The target was the bacterial PTS sugar transporter subunit IIB.

Target sequence: MKFQAMCSSGLGSSFLVEMNIKQALENIGLTDFEVSHSDIGGATKNDADVFIVGRDLEDATKEFTPRIVLNSIIDKEELEEKLRAFLQENGQI

Starting nanobody, numbered sequentially rather than by an antibody scheme: QVQLVESGGGLVQPGRSLRLSCAASGYTISFSEVAWYRQAPGKQRELVASIFLGSIIYYADSVKGRFTISRDNGKNTVYLQMNSLKPEDTAVYYCNVEEYDYWGQGTQVTVSS

Here is the predicted structure of the unmutated complex.
Amino acid sequence: MKFQAMCSSGLGSSFLVEMNIKQALENIGLTDFEVSHSDIGGATKNDADVFIVGRDLEDATKEFTPRIVLNSIIDKEELEEKLRAFLQENGQI
Amino acid sequence: QVQLVESGGGLVQPGRSLRLSCAASGYTISFSEVAWYRQAPGKQRELVASIFLGSIIYYADSVKGRFTISRDNGKNTVYLQMNSLKPEDTAVYYCNVEEYDYWGQGTQVTVSS
């Protein structure tokens, strides 16, 4: 299952979010995953199975579904809880 | 087919209260983030509040302490309790499922003397 963090062009935070996604998925116990990141300008809808975005990009990423919207990209508890619920709803765990 | 139906809007005087409801059908919202947005005439749509699992809750600064978001999973419904309403709260209010960008049709709230 492929996960992609998306960020604004020129921001350095997307690899932090990518790392936090990897850690969260390991904590959840998902075994078959890929995690990447991209800026919004370089992304297409087929780049991932799930997109992870900050609230500041909510309007710009409406076509990138399914997606998880984070109120804080540094809140690891928010990220893990939202990932776990999404995976549970989609029968992955 | 997924439907989100907002209700509870109306015309009220400043300082009064309204409770909005967002009822979902064709989709179980228990594990989803449900958000309330509003759009005033001539303005961009803005996030008002969101709720995930009943424990991860966000409020815009302009509504903190006045609005409360909640959910009733047994009724597959999310609520927005709006207290101490101001003319600036006048807008069409929409509910949304963030993960799939599902939207309702909106309910009008008008706060005026």

Every structure and every effect on binding described here was predicted by computer, not measured.

## Candidate 1

F31L + I57T + E99Y left predicted binding essentially unchanged, so the starting design remained the current lead. Binder Leu31 covered target Ala85, Gln88 and Glu89 as phenylalanine had, and Thr57 only grazed target Asn71. Binder Tyr99 kept the backbone hydrogen bond to target Arg67 and added packing against Ile68, Phe86 and Glu89. Binder Tyr27 also reached that glutamate, but CDR2 lost contacts with target Glu78 and Glu81, so gains and losses may have cancelled.

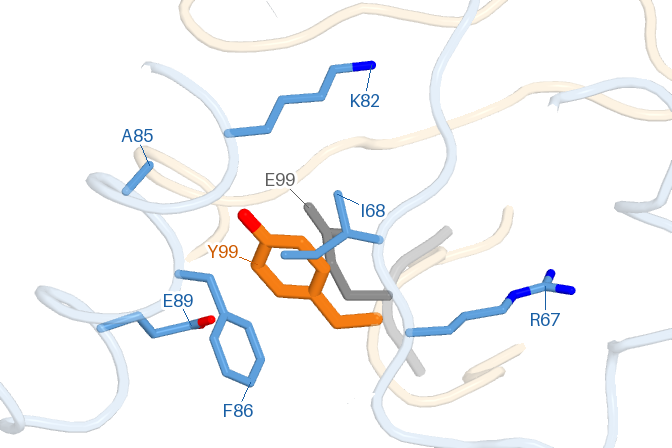
E99Y near target Arg67, Ile68, Phe86 and Glu89, with the old side chain gray, the new one orange and target residues blue. Here and below, any dashes link polar atoms that lie close in one sampled model; the text counts only contacts that most of the models share.

## Candidate 2

E33R was predicted to be strongly deleterious and was dropped. In CDR1, binder Glu33 had formed salt bridges with target Arg55 and Lys82, whereas the variant could not be placed reliably on the target. Reversing the charge probably turned attraction to these basic residues into repulsion.

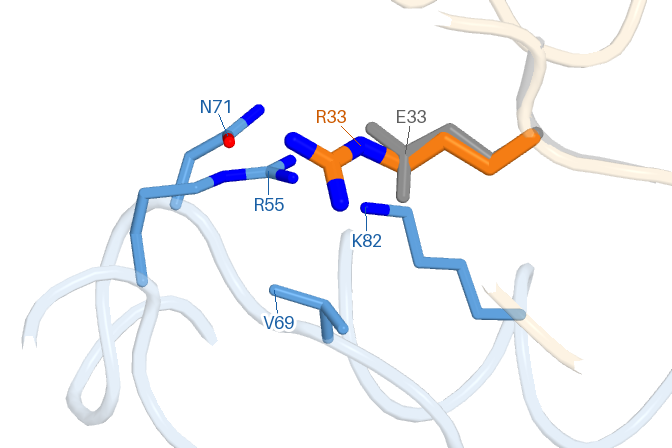
E33R laid onto the earlier pose, with target Arg55 and Lys82.

## Candidate 3

E33V + S55P + E98Q brought a large predicted loss, with no dependable pose, and was discarded. The swaps removed the salt bridges from binder Glu33 to target Arg55 and Lys82 and from binder Glu98 to target Arg55 and Arg67. Proline also took away the hydroxyl through which binder Ser55 had bonded to target Glu81. Losing both acids from this basic patch was a plausible cause, but no swap could be singled out.

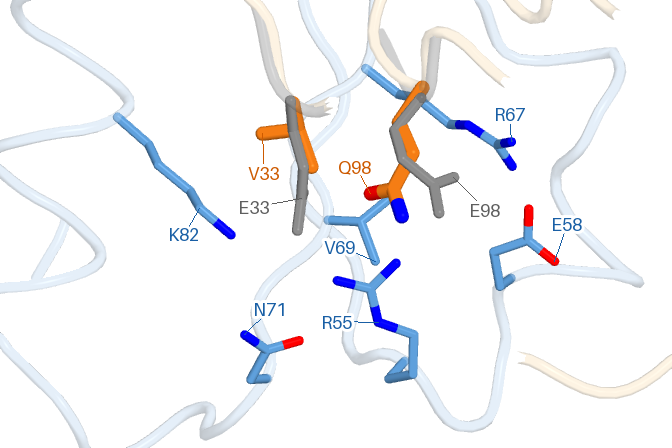
E98Q and E33V laid onto the earlier pose, with target Arg55, Glu58, Arg67 and Lys82.

## Candidate 4

E99Y alone was inferior by the score and was not kept. Binder Glu99, in CDR3, had paired backbone to backbone with target Arg67, and with tyrosine there the binding mode became uncertain. Contacts did not explain this, since the same ring had fitted in candidate 1, where the accompanying swaps may have compensated for it.

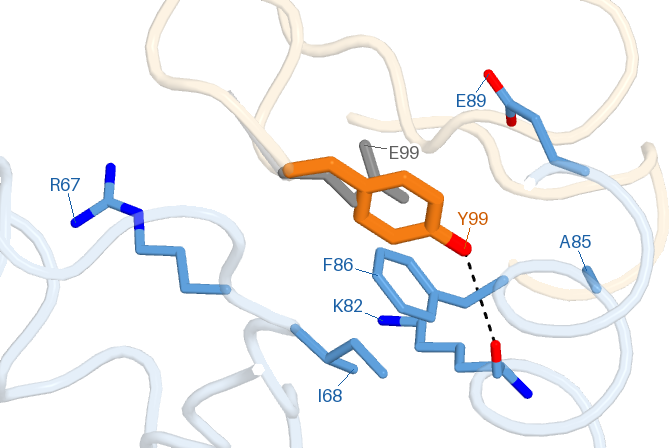
E99Y with target Arg67, Ile68, Phe86 and Glu89.

## Candidate 5

F31R + E98Y was predicted to destabilize the complex severely, and the current lead stood. No credible pose emerged. Arginine replaced the binder ring that had rested on target Ala85, Gln88 and Glu89, while tyrosine put a bulky ring where binder Glu98 had paired with target Arg55 and Arg67. Either swap could have been responsible.

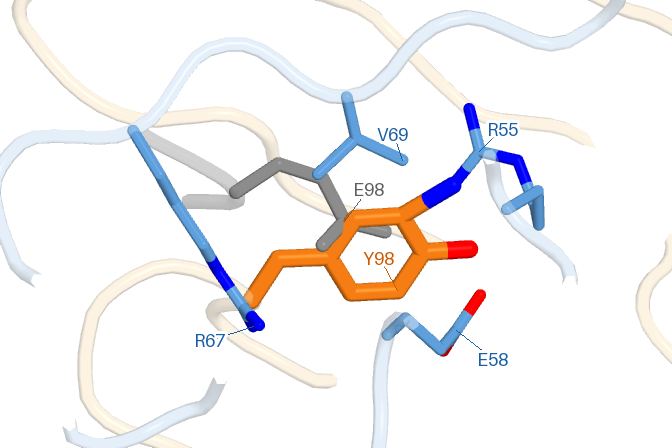
E98Y with target Arg55, Glu58 and Arg67.

## Candidate 6

With D101L, predicted binding was sharply reduced, and the swap was rejected. Binder Asp101, in CDR3, had leaned on target Lys62 and made salt bridges with it and Arg67. The variant had no trustworthy pose, perhaps because a branched hydrophobic side chain suited these charged surroundings poorly.

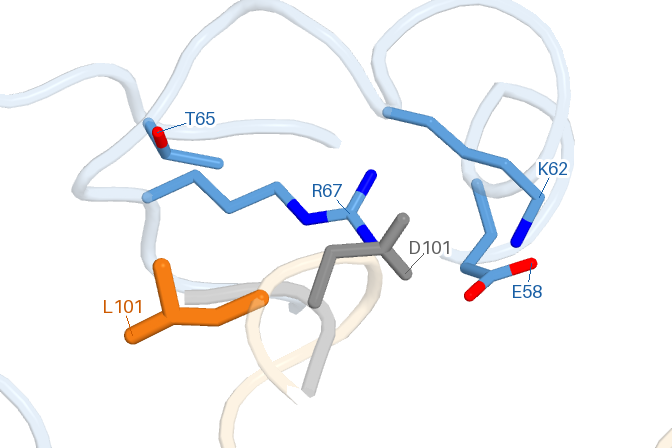
D101L laid onto the earlier pose, with target Lys62 and Arg67.

## Candidate 7

I56Y + E98Q + D101N was superior by the score and became the current lead. In CDR2, binder Tyr56 retained isoleucine's packing on target Glu78 and Glu81 and added a hydrogen bond to Glu81, while binder Ser55 lost its own. Binder Gln98 traded its salt bridges for a hydrogen bond to target Arg67, kept its backbone bond there, and no longer held a negative charge near target Glu58. Binder Asn101 gave up its salt bridges but still lay against target Lys62.

Credit could not be divided among the swaps, but neither CDR3 charge was indispensable. That pointed suspicion in candidate 3 toward E33V or S55P.

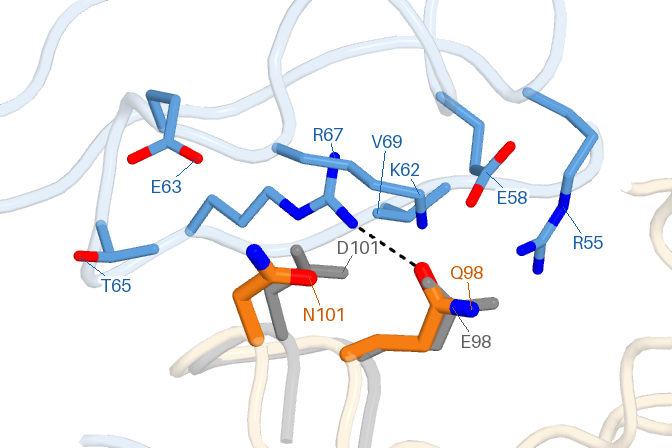
E98Q and D101N with target Arg55, Glu58, Lys62 and Arg67.

## Candidate 8

F52Y + L53F + Y58D was far inferior by the score and was set aside, its placement on the target unresolved. Binder Phe52 had nestled against target Glu81, Lys82 and Ala85, whereas binder Leu53 and Tyr58 had only brushed target Glu81 and Asn71, respectively. A hydroxyl may have crowded the Phe52 site, though the extra bulk at 53 or the new charge at 58 could also have been at fault.

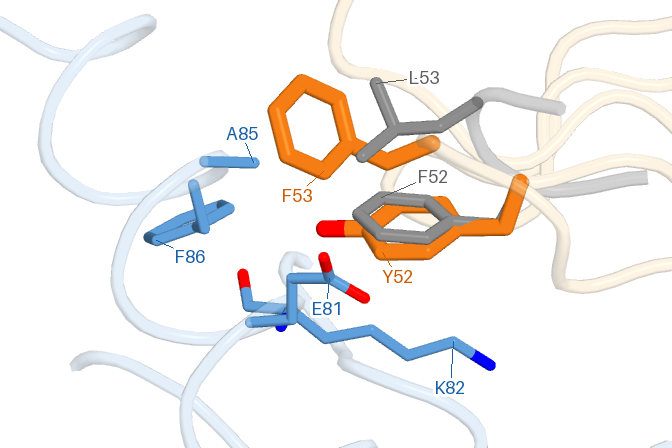
F52Y and L53F with target Glu81, Lys82 and Ala85.

## Candidate 9

Y56L + I57Q + E99Q reduced predicted binding and was not adopted. Binder Leu56 only skimmed target Glu78, Glu81 and Lys82, without tyrosine's packing or its hydrogen bond to Glu81. Binder Gln57 lost a faint contact with target Asn71, Gln99 preserved the contacts with target Arg67, and Gln98 gained a bond to target Glu58. The weakened hold at position 56 seemed the likeliest cause, although it was not isolated.

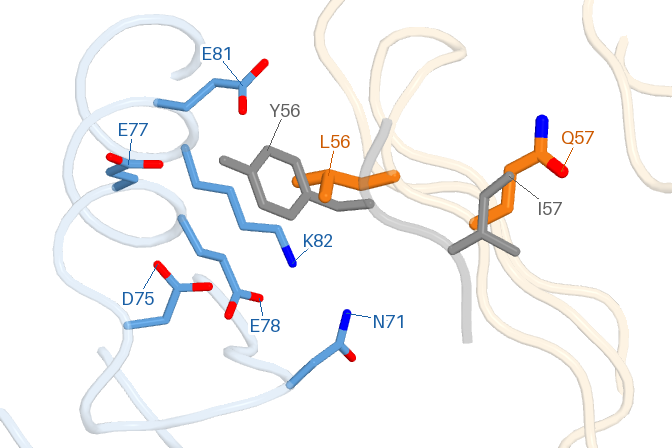
Y56L and I57Q with target Asn71, Glu78, Glu81 and Lys82.

## Candidate 10

Y58F was predicted to be neutral, and the current lead kept its tyrosine. Either ring made only glancing contact with target Asn71, suggesting that the hydroxyl on this CDR2 residue contributed little.

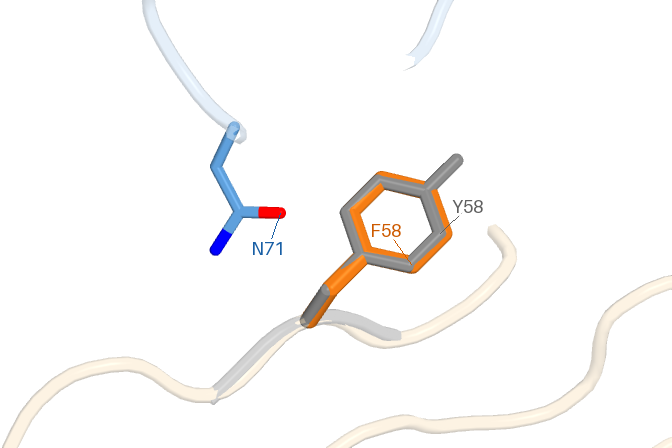
Y58F with target Asn71.

## Candidate 11

S55R + I57L gave a predicted gain and took over as the current lead. Binder Ser55 had been left without a stable partner, but arginine reached target Glu77 and formed a salt bridge. Binder Leu57, like isoleucine, scarcely met target Asn71. Elsewhere, binder Phe31 lost its packing on target Glu89, and binder Arg45 no longer sat near the like-charged target Lys62. The long basic side chain beside an acidic helix probably drove the gain, though it was not tested alone.

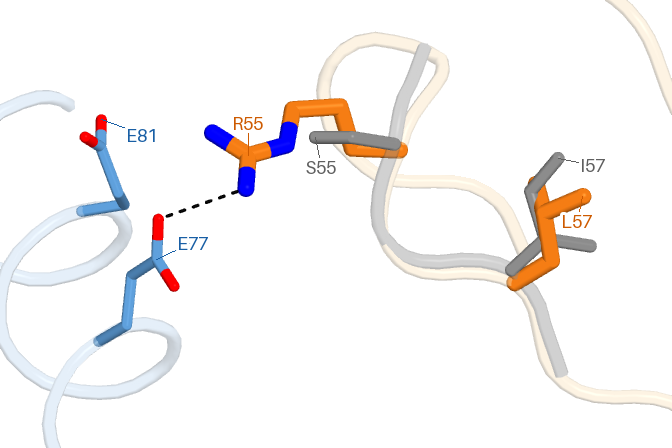
S55R and I57L with target Glu77 and Glu81.

## Candidate 12

L53N was predicted to stabilize the complex and was carried into the current lead. By now binder Leu53 made no consistent contact, whereas asparagine hydrogen-bonded to target Glu81. A small polar donor apparently suited that carboxylate better than a hydrocarbon did. CDR1 also engaged further, with binder Tyr27 packing on and bonding to target Glu89, and binder Phe31 settling against target Gln88.

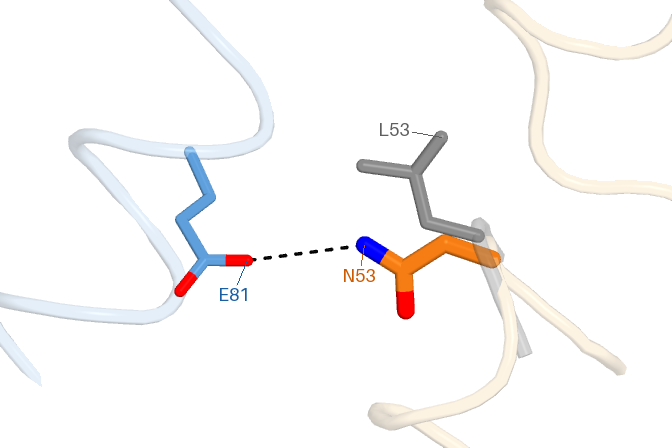
L53N with target Glu81.

## Candidate 13

S32Q + R55K + Y58S was predicted to be deleterious and went no further. Binder Lys55 kept the salt bridges that arginine now made with target Glu77 and Glu81, and binder Gln32 stayed as marginal to target Glu89 as serine had been. Binder Ser58 could not reproduce tyrosine's packing on target Arg55, and binder Tyr27 let go of target Glu89. These lost aromatic contacts may have mattered more than the choice of base.

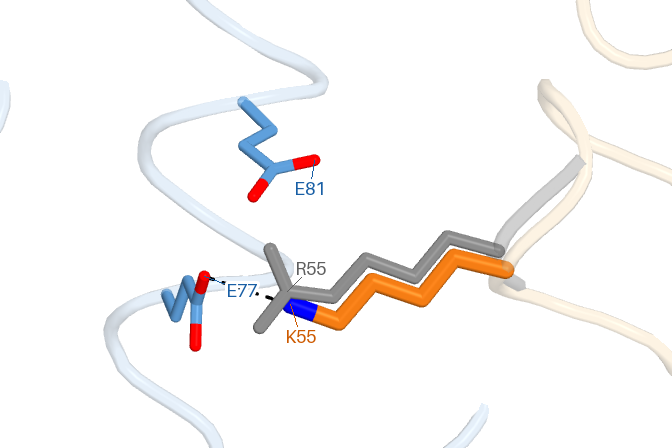
R55K with target Glu77 and Glu81.

## Candidate 14

E99W + Y100F produced a large predicted loss, leaving the current lead in place. Binder Trp99 kept the backbone bond to target Arg67, but its packing moved from that residue to Ala85, Phe86 and Glu89. Binder Phe100 lay against target Pro66 and Phe86 but lacked tyrosine's hydrogen bond to Asn90. Although binder Gln98 gained a bond to target Glu58, Tyr27 lost target Glu89 and Phe31 lost target Ala85. The indole may have displaced CDR1 from the helix.

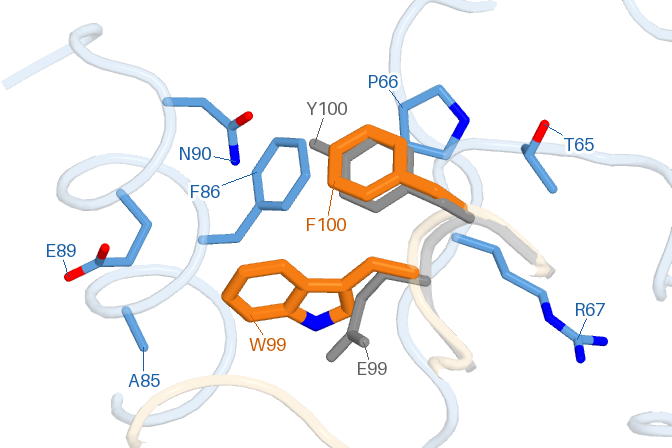
E99W and Y100F with target Pro66, Arg67, Phe86 and Asn90.

## Candidate 15

For E99Y + Y100F, predicted binding was greatly reduced, and neither swap was retained. Binder Tyr99 stayed paired with target Arg67, packed on Ile68 and Phe86, and bonded to the backbone of Lys82. Binder Phe100 kept target Pro66 but lost Asn90. Binder Gln98 again reached target Glu58, while Tyr27 lost target Glu89 and Phe31 lost target Gln88. Extra contacts at 99 had once more brought no predicted benefit, though the ring's effect could not be separated from that of the missing hydroxyl at 100.

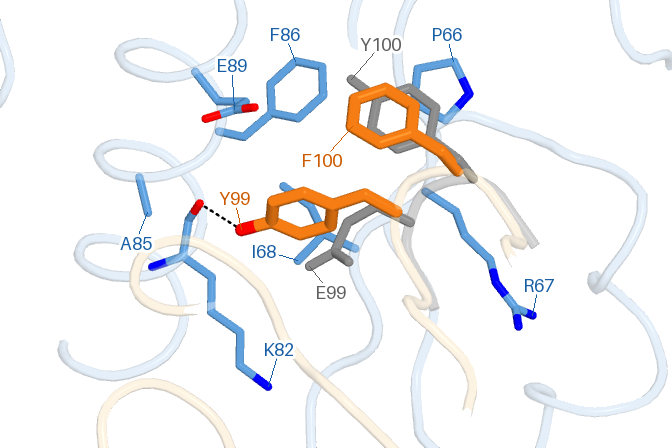
E99Y and Y100F with target Pro66, Arg67, Ile68 and Phe86.

## Candidate 16

F31Y + N101G made no appreciable difference to predicted binding, so the current lead was kept. Binder Tyr31 matched phenylalanine's packing on target Ala85, Gln88 and Glu89. Glycine gave up binder Asn101's packing and hydrogen bond at target Lys62 and merely grazed Thr65. Binder Tyr37 lost its bond to that lysine, and Trp103 its packing. The hydrogen bond to target Glu89 passed from binder Tyr27 to Tyr100. The Lys62 contacts may have been dispensable, or their loss was offset.

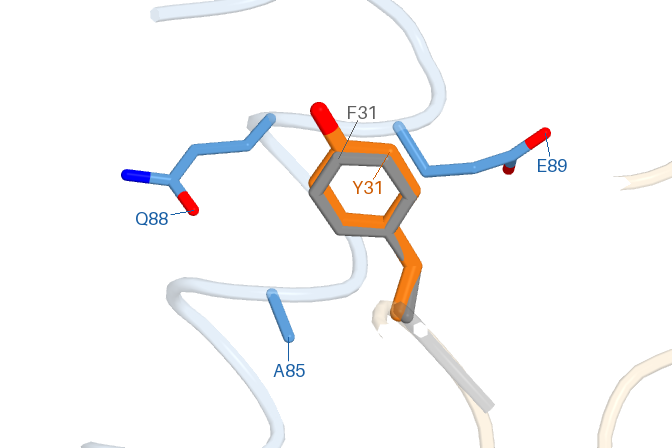
F31Y with target Ala85, Gln88 and Glu89.

## Candidate 17

Y56I was predicted to destabilize the complex heavily and was rejected. Binder Tyr56 had packed on target Glu78 and Glu81 and hydrogen-bonded to the backbone of the first and to the second. Isoleucine made no lasting contact. Binder Arg55 also lost its salt bridge to target Glu77, and binder Tyr37 left target Lys62, which new bonds from binder Gln98 to target Glu58 and Arg67 did not make up for. Isoleucine had packed here in the starting design, so the remodelled CDR2 seemed to have come to depend on tyrosine's reach and hydroxyl.

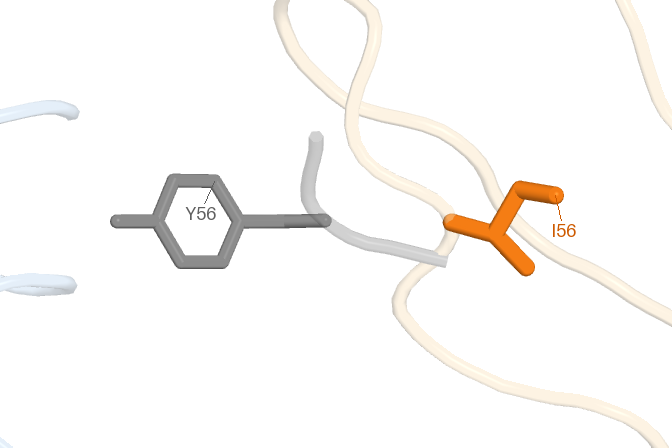
Y56I with the old binder laid onto the new pose and no target residue close enough to be drawn.

## What the predictions favored

The best design was candidate 12, which carried L53N + S55R + I56Y + I57L + E98Q + D101N. It was far superior to the start by the score, and its interface was modelled with confidence.

Final sequence: QVQLVESGGGLVQPGRSLRLSCAASGYTISFSEVAWYRQAPGKQRELVASIFNGRYLYYADSVKGRFTISRDNGKNTVYLQMNSLKPEDTAVYYCNVQEYNYWGQGTQVTVSS

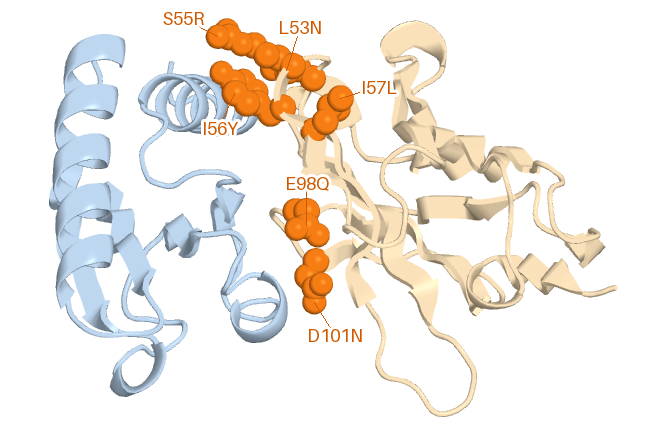
The final complex, with the target pale blue, the binder pale orange and the side chains that differ from the start as orange spheres.

Along the target's acidic helix face of Glu77, Glu78 and Glu81, the predictions favored hydrogen-bond donors and positive charge in CDR2: asparagine at 53, arginine at 55 and tyrosine at 56. Single swaps supported Asn53 and Tyr56 most directly. Further along the helix, binder Phe52 covered target Lys82 and Ala85, while Phe31 and Tyr27 together covered Ala85, Gln88 and Glu89. Position 31 also accepted leucine or tyrosine in combination with other swaps.

Facing target Arg55 and Lys82, the predictions favored an acid at binder position 33. In CDR3, neutral amides served at 98 and 101, Glu99 paired with the backbone of target Arg67, and Tyr100 joined target Pro66 and Asn90. Binder position 58 appeared to need a ring against target Arg55 more than a hydroxyl.

The predictions argued against a positive charge at binder position 33, aliphatic replacements for Tyr56, leucine at 101, and large aromatics at 99, especially together with loss of the Tyr100 hydroxyl.